Residue replacements in an antibody Fv designed against a DUF3052 domain-containing protein

Target, DUF3052 domain-containing protein: MTTPAGYSGTPLWKKLGLKPGMRAQLLHADPGWRIPLDEPGAPDPIDWLEPGDDGPAALVLAFYREAADYLGELDAIGARIRPDGMLWAAWPRRAAGHVSDIDENLLRDAALDRGLVDVKVAALSTDWSGLKIVWRRENR

Starting Fv: VH: EVQLVESGGGLVQPGGSLRLSCAASGFTLGGFTVHWVRQAPGKGLEWVARIWPSDGYKRYADSVKGRFTISADTSKNTAYLQMNSLRAEDTAVYYCSRFVVLQEDTEEVWGQGTLVTVSS VL: DIQMTQSPSSLSASVGDRVTITCRASQDIKDRLAWYQQKPGKAPKLLIYSATSLQSGVPSRFSGSRSGTDFTLTISSLQPEDFATYYCQQVYSPGFTFGQGTKVEIK

The predicted pose of the binder on its target:
């Protein structure tokens, strides 16, 4: 997977806001899947956290297939990205034929209930939409 | 019509193994999360495991973690539950279910169940 | 894990009675609760989703309500076919915990 999120214009790492020196983590991704970084301009170095690492993170990209997975770990991830980090919550795109109990409003409402806020929505690939979630300025 | 049919249940000794199947018809399994739920005789419902068949992502209840393996073969439109190191407390009717979006008017589907008896 | 405390464990009622069954979640689960009916020898059947929404094909005598972490299933006028065991289930977090069930017997 060398193309950015199925989009030839903007690389996925740039769309996500991945920067050199970040502590970054993938959660619940397909085994072996990685953000493509083998191109000119890609950020280097990235301090990649293993999926079981629960320490501070600048960027967490998490793939959710059911709402319960997101709702059940959002508090913990929120604590890990405080004050200036981000969560990209990815969910299955209905346009790709996927059926799930996740939509943008569910992700947003749960984030708002916790003092977080969504700041960007994007198609991450043909199969995945993403919502960028950060702490509200007053809660940082 | 939309159906799930479980098979593979039976009598097995403690420490033994069984493989359950959940065959889907009338819909494509890969578009849905598939769950296994069990019910011991005279007892309530207990969630066991789930899989997202299109990418194989899976989760387990603590009671079966390390002993049971859920899988799916999308080319056969079938999900499986491999049960190893079986114990008496695993005796139950095992249901598979298409766990459906609760915020949308999408039909819920359960199989009729397959009985697993773990007894000396 | 989120615990779902369901009560009563059983009840007996006459045809035409109003029946209420309650579940209490050990923490806030918003509206992410389902109610199921299960008859002997059969798979569970979804009655209510999202705490209050009636599933298609379910008779209107069934209703769900929520007050905080307390959830209620009501049968406004019990019918002979409502003899069954009823379960609540939280779908808010992994574990998908069921209540222990309420057996409804017709006198």
């Amino acid at each position: 997977m060398t193309t950015p999120a199925g989009y030839s214009g903007t690389p996925l790492w740039k769309k996500l806001g991945l920067k050199p020196g970040m502590r970054a983590q993938l959660l619940h991704a397909d085994p072996g899947w990685r953000i493509p970084l083998d191109e000119p301009g890609a950020p280097d170095p990235i301090d990649w956290l293993e999926p079981g690492d629960d320490g501070p993170a600048a960027l967490v990209l998490a793939f959710y297939r059911e709402a319960a997975d997101y709702l059940g770990e959002l508090d913990a991830i929120g604590a890990r990205i405080r004050p200036d980090g981000m969560l990209w919550a990815a969910w299955p795109r209905r346009a790709a034929g996927h059926v799930s109990d996740i939509d943008e409003n569910l992700l947003r409402d749960a984030a708002l209930d916790r003092g977080l806020v969504d700041v960007k929505v994007a198609a991450l690939s043909t199969d995945w939409s993403g919502l960028k979630i950060v702490w509200r300025r007053e809660n940082r | 019509e939309v159906q799930l049919v479980e098979s593979g249940g039976g009598l097995v000794q403690p420490g033994g193994s069984l493989r359950l199947s959940c065959a889907a018809s009338g819909f494509t399994l890969g578009g849905f999360t598939v769950h296994w739920v069990r019910q011991a005789p005279g007892k309530g419902l207990e969630w066991v495991a789930r899989i997202w068949p299109s990418d194989g992502y899976k989760r387990y209840a603590d009671s079966v973690k390390g002993r049971f393996t859920i899988s799916a073969d999308t080319s056969k439109n079938t999900a499986y539950l491999q049960m190893n190191s079986l114990r008496a407390e695993d005796t139950a009717v095992y249901y598979c279910s298409r766990f459906v979006v609760l915020q949308e008017d999408t039909e819920e589907v359960w199989g009729q169940g397959t009985l697993v008896t773990v007894s000396s | 894990d989120i615990q779902m405390t369901q009560s009563p464990s059983s009840l007996s009622a006459s045809v035409g009675d109003r029946v209420t069954i309650t579940c209490r979640a050990s923490q806030d689960i918003k509206d992410r609760l389902a109610w199921y009916q299960q008859k002997p020898g059969k798979a569970p059947k979804l009655l209510i989703y999202s705490a209050t929404s009636l599933q298609s094909g379910v008779p209107s005598r069934f209703s769900g309500s929520r007050s905080g972490t307390d959830f209620t299933l009501t049968i406004s006028s019990l019918q002979p076919e409502d003899f069954a065991t009823y379960y609540c289930q939280q779908v808010y977090s992994p574990g998908f915990t069921f209540g222990q069930g309420t057996k409804v017997e017709i006198k």

The target site combined a largely acidic stretch from Arg65 to Glu73, loop residues including His28 and Val99 to Asp101, and the helical residues Asp113 and Arg114. All structures and binding effects described here were computed, not measured. Numbering runs sequentially along each chain, not by an antibody scheme. Each step modified the parent, meaning the best design so far. The first parent, the starting Fv, could not be placed reliably on the target.

Step 1. VH p.Gly31Asp + p.Val101Tyr scored below the parent. The pair added an acid to CDR-H1 and an aromatic ring to CDR-H3, but neither design had a dependable binding geometry, so contacts could not explain the result.

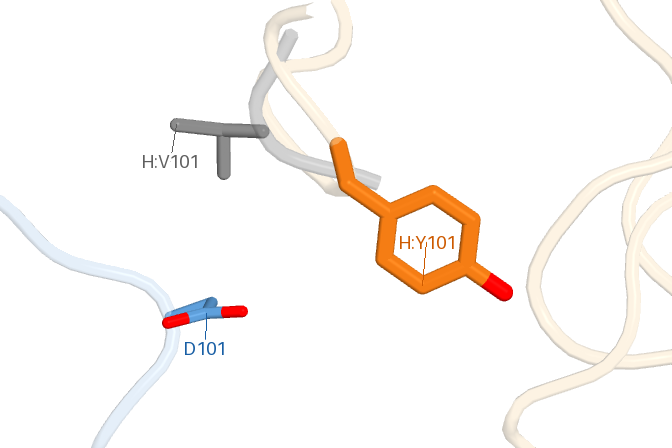
VH p.Val101Tyr is overlaid near target Asp101, with the old side chain gray, the new one orange and the target blue. In every panel, a dashed line is a polar contact in that particular model; the text goes by what most predictions agree on, which may be fewer bonds.

Step 2. VL p.Pro94Val also scored below the parent. Removing proline presumably loosened CDR-L3, and the placement of the Fv remained uncertain.

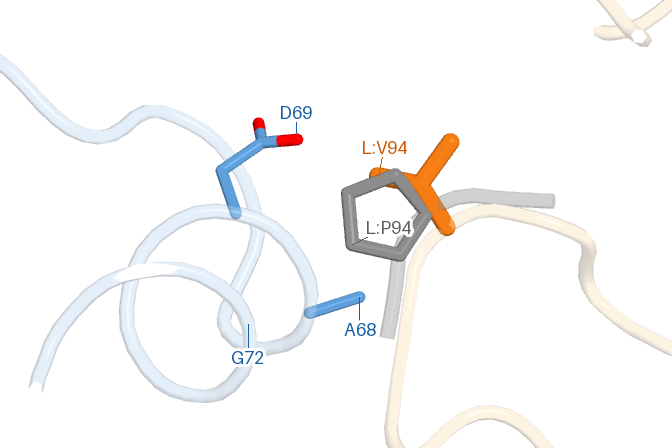
VL p.Pro94Val is shown with target Ala68, Asp69 and Gly72.

Step 3. With VL p.Tyr92Arg + p.Pro94Leu, the design fell below the parent. CDR-L3 traded an aromatic ring for a positive charge and proline for a larger aliphatic group, yielding no interpretable interface.

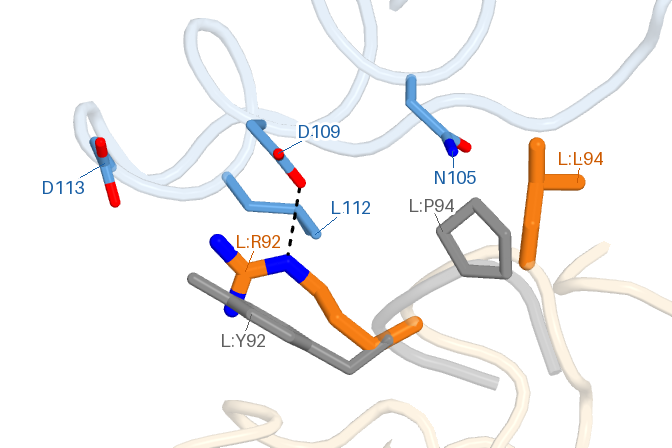
VL p.Tyr92Arg + p.Pro94Leu is overlaid near target Asn105, Asp109, Leu112 and Asp113.

Step 4. VH p.Thr33Gly + p.Tyr57Arg scored below the parent. CDR-H1 lost a small polar side chain and CDR-H2 gained a basic one, with no trustworthy contacts to separate their effects.

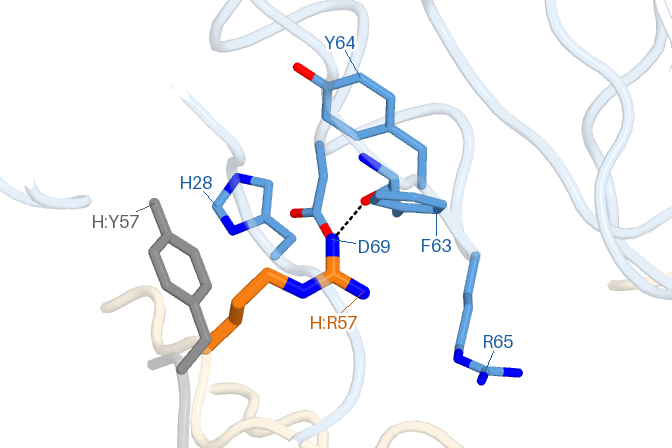
VH p.Tyr57Arg is overlaid near target His28, Arg65 and Asp69.

Step 5. VH p.Gly31Tyr + p.Phe32Leu + p.Trp52Asp + VL p.Arg32Lys came in below the parent. Altering CDR-H1, CDR-H2 and CDR-L1 together left the binding mode unresolved, and the starting Fv remained the parent.

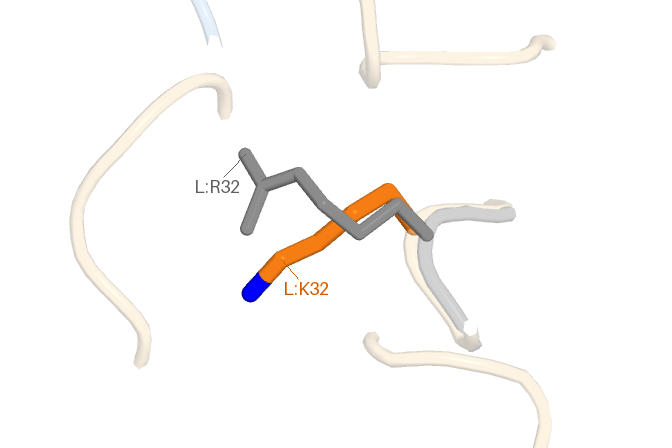
VL p.Arg32Lys is overlaid, with no target residue near enough to draw.

Step 6. VH p.Gly30Ser + p.Val101Tyr + p.Gln103Arg + VL p.Pro94Phe scored above the parent, and all four replacements were kept. The Fv now had a credible modelled position, although the new residues made little contact. VH Ser30 had no consistent partner, VH Tyr101 grazed target Asp101, and VL Phe94 brushed target Ala68 and Asp69. VH Arg103 in CDR-H3 lay near target Arg94, a potentially repulsive pairing. These contacts did not account for the gain, and no single replacement could be credited.

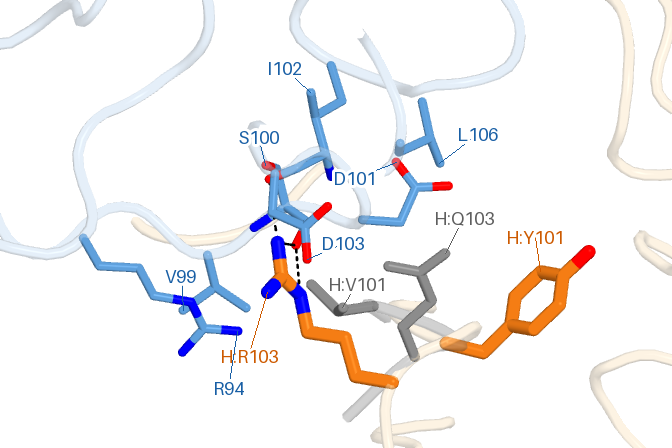
VH p.Gln103Arg + p.Val101Tyr is shown with target residues including Arg94, Asp101 and Asp103.

Step 7. VL p.Ser93Pro scored far below the parent. The CDR-L3 serine had made only glancing contact with target Ala68 and Gly72, yet with proline the Fv could no longer be positioned reliably. Proline restricts the backbone and lacks an amide hydrogen, so it may have distorted the loop.

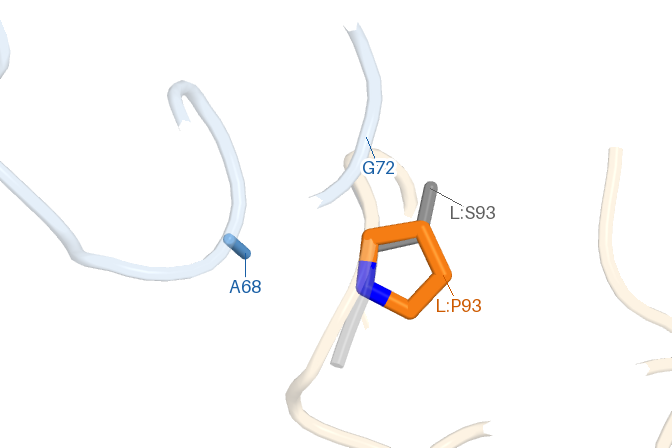
VL p.Ser93Pro is overlaid near target Ala68 and Gly72.

Step 8. VH p.Thr33Gly + VL p.Val91Phe lifted the design above the parent and was retained. In CDR-H1, Thr33 had rested against target Glu66, whereas glycine made no lasting contact; VL position 91 skimmed target Ala68 before and after. CDR-H2 gained contacts: Trp52 against target Glu66, Tyr57 against target Asp69, and a hydrogen bond from Ser54 to target Arg65. Meanwhile VH Gly31 and Phe32 let go of target Val99, and VH His35 lost its hydrogen bond to target Glu66. The shift toward CDR-H2 may have produced the benefit, but neither replacement was tested alone.

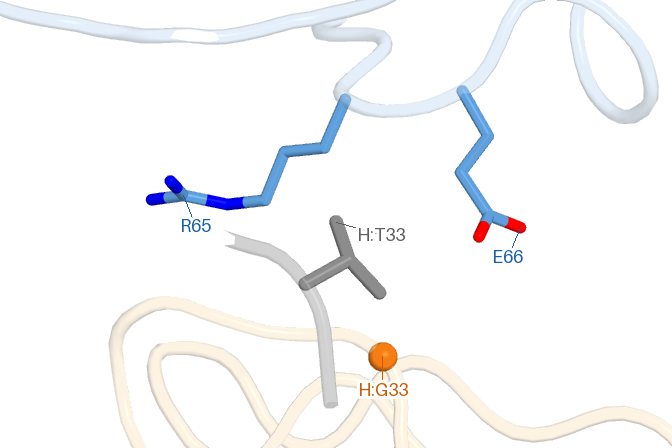
VH p.Thr33Gly is shown with target Arg65 and Glu66.

Step 9. VL p.Tyr92Gln dropped the design far below the parent. The CDR-L3 tyrosine had lain against target Leu71 and hydrogen-bonded to target Arg114, while the glutamine variant had no well-defined placement. Glutamine can form hydrogen bonds but probably could not replace the ring's nonpolar surface against leucine.

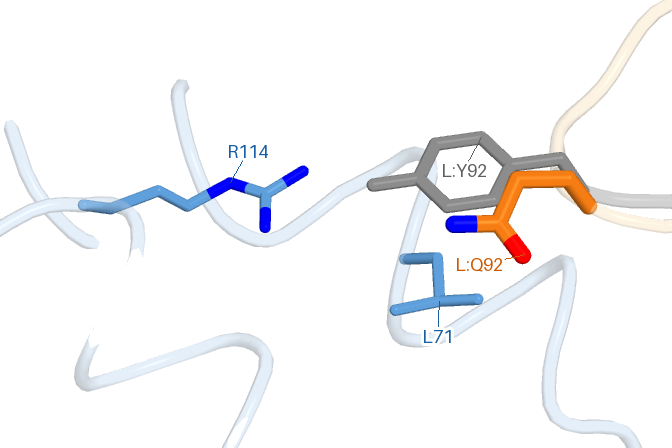
VL p.Tyr92Gln is shown with target Leu71 and Arg114.

Step 10. VH p.Trp52Lys + VL p.Phe94Ala scored far below the parent. The tryptophan had covered target Arg65 and Glu66, and the phenylalanine target Gly72 and Glu73; without them, the binding mode became uncertain. Lost packing, or a lysine near the positive target Arg65, could have been responsible.

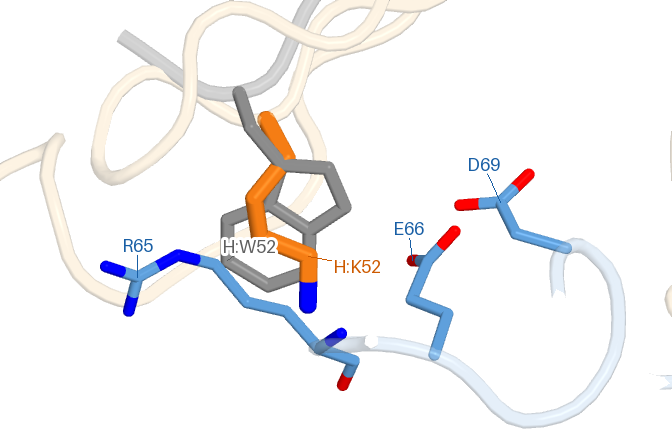
VH p.Trp52Lys is overlaid near target Arg65, Glu66 and Asp69.

Step 11. VH p.Trp52Ile scored above the parent and was carried forward. Isoleucine preserved the packing against target Arg65 and Glu66. In addition, VH Phe32 regained target Val99, and the backbone of VH Gly33 hydrogen-bonded to target Glu66. A smaller hydrophobic side chain in CDR-H2 plausibly let CDR-H1 approach the target.

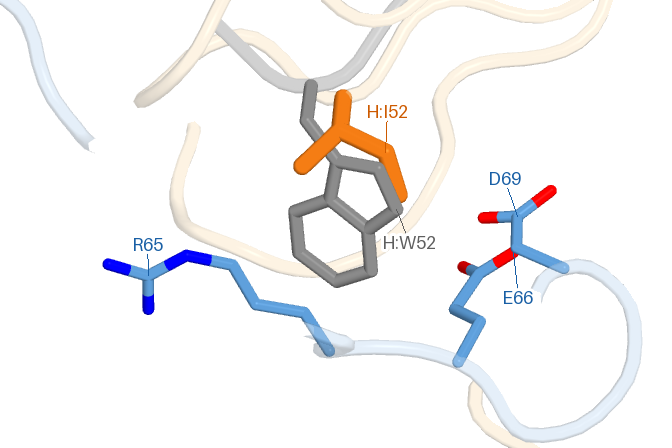
VH p.Trp52Ile is shown with target Arg65, Glu66 and Asp69.

Step 12. VH p.Gly31Ser + p.Tyr57Arg + p.Leu102Gly + VL p.Tyr92Gln landed far below the parent, without a dependable modelled complex. VH Gly31 had only grazed target Arg65, but the other three residues had supplied packing: VH Tyr57 against target His28, Asp69 and Glu73, VH Leu102 against target Ser100 and Asp101, and VL Tyr92 against target Leu71. Given step 9, the VL replacement probably contributed.

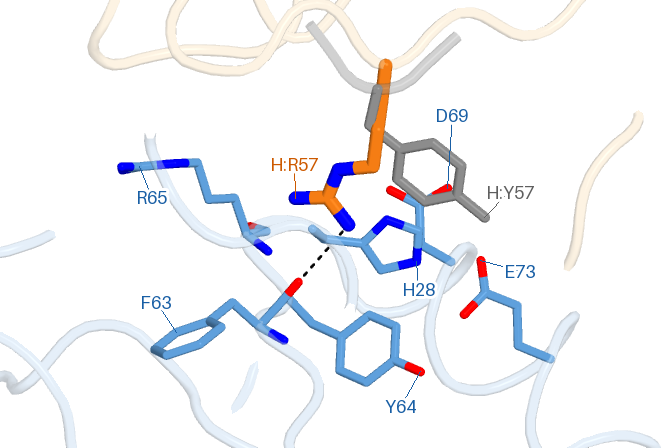
VH p.Tyr57Arg is shown with target His28, Arg65, Asp69 and Glu73.

Step 13. With VH p.Gly31Asp + p.Tyr57Arg, the design scored far below the parent. VH Asp31, like glycine, scarcely reached target Arg65. VH Arg57 hydrogen-bonded to target His28 and formed a salt bridge with target Asp69, but gave up the tyrosine's packing and hydrogen bond with target Glu73. VH His35 and Phe99 picked up contacts, while both gains from step 11 disappeared, as did the packing of VH Ile52 against target Arg65. These losses may have outweighed the new salt bridge, although the two replacements could not be separated.

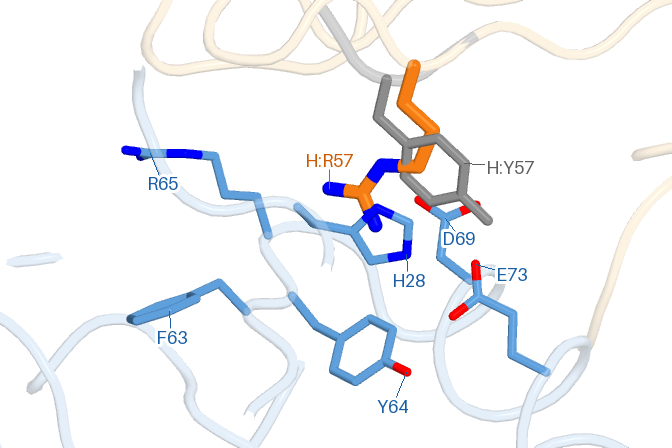
VH p.Tyr57Arg appears among target His28, Arg65, Asp69 and Glu73.

Step 14. VH p.Tyr57His scored above the parent and was kept. Histidine maintained ring packing against target His28 and Asp69, lost contact with target Glu73 and hydrogen-bonded to His28 instead. Nearby, VH Arg59 gained salt bridges with target Asp69 and Glu73. The smaller ring may have given this arginine access to the acidic face of the helix.

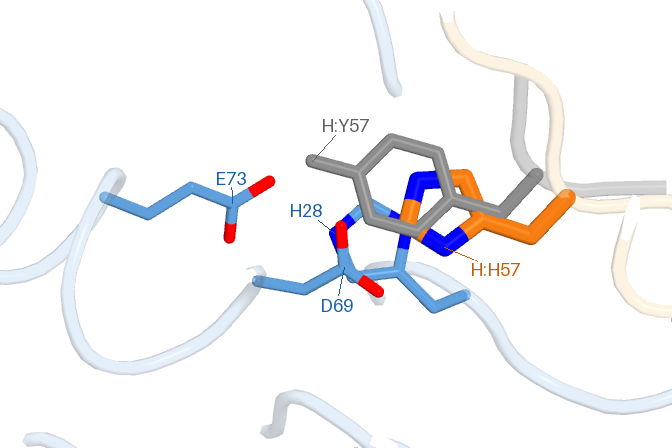
VH p.Tyr57His is shown with target His28, Asp69 and Glu73.

The step 14 design was the best overall and scored far above the starting Fv, with moderate confidence in its predicted interface. It carried VH p.Gly30Ser + p.Thr33Gly + p.Trp52Ile + p.Tyr57His + p.Val101Tyr + p.Gln103Arg and VL p.Val91Phe + p.Pro94Phe.

Final Fv: VH: EVQLVESGGGLVQPGGSLRLSCAASGFTLSGFGVHWVRQAPGKGLEWVARIIPSDGHKRYADSVKGRFTISADTSKNTAYLQMNSLRAEDTAVYYCSRFVYLREDTEEVWGQGTLVTVSS VL: DIQMTQSPSSLSASVGDRVTITCRASQDIKDRLAWYQQKPGKAPKLLIYSATSLQSGVPSRFSGSRSGTDFTLTISSLQPEDFATYYCQQFYSFGFTFGQGTKVEIK

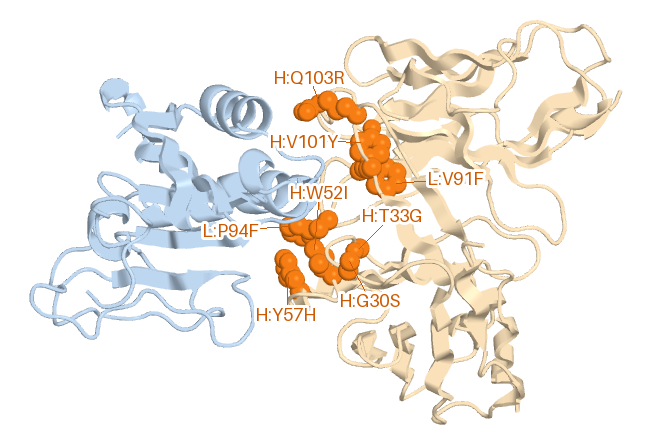
The final complex is shown with the target pale blue, the Fv pale orange and the side chains that differ from the start as orange spheres.

In VH, the predictions favored an interface centered on CDR-H2: a compact hydrophobic residue at 52 against target Arg65 and Glu66, and a small hydrogen-bonding ring at 57 beside target His28. VH Arg50 and Arg59 together matched the target acids Glu66, Asp69 and Glu73, while VH Ser54 and Asp55 engaged target Arg65. VH Gly33 offered its backbone to target Glu66, and the nonpolar VH Phe32 and Leu102 covered target Val99 and Ser100. VH Arg103 paired with target Asp103, although it remained near a like charge, as did VH Asp55.

In VL, the favored design set aromatic residues at 92, 94 and 96 along the target helix from Ala68 to Glu73, with the clearest evidence for Tyr92. Basic residues at VL 30 and 32 faced target Asp113 and Asp101. The predictions argued against glutamine at VL 92 and proline at VL 93. Arginine at VH 57, aspartate at VH 31, and lysine at VH 52 with alanine at VL 94 also fared poorly, but were tested only in combinations.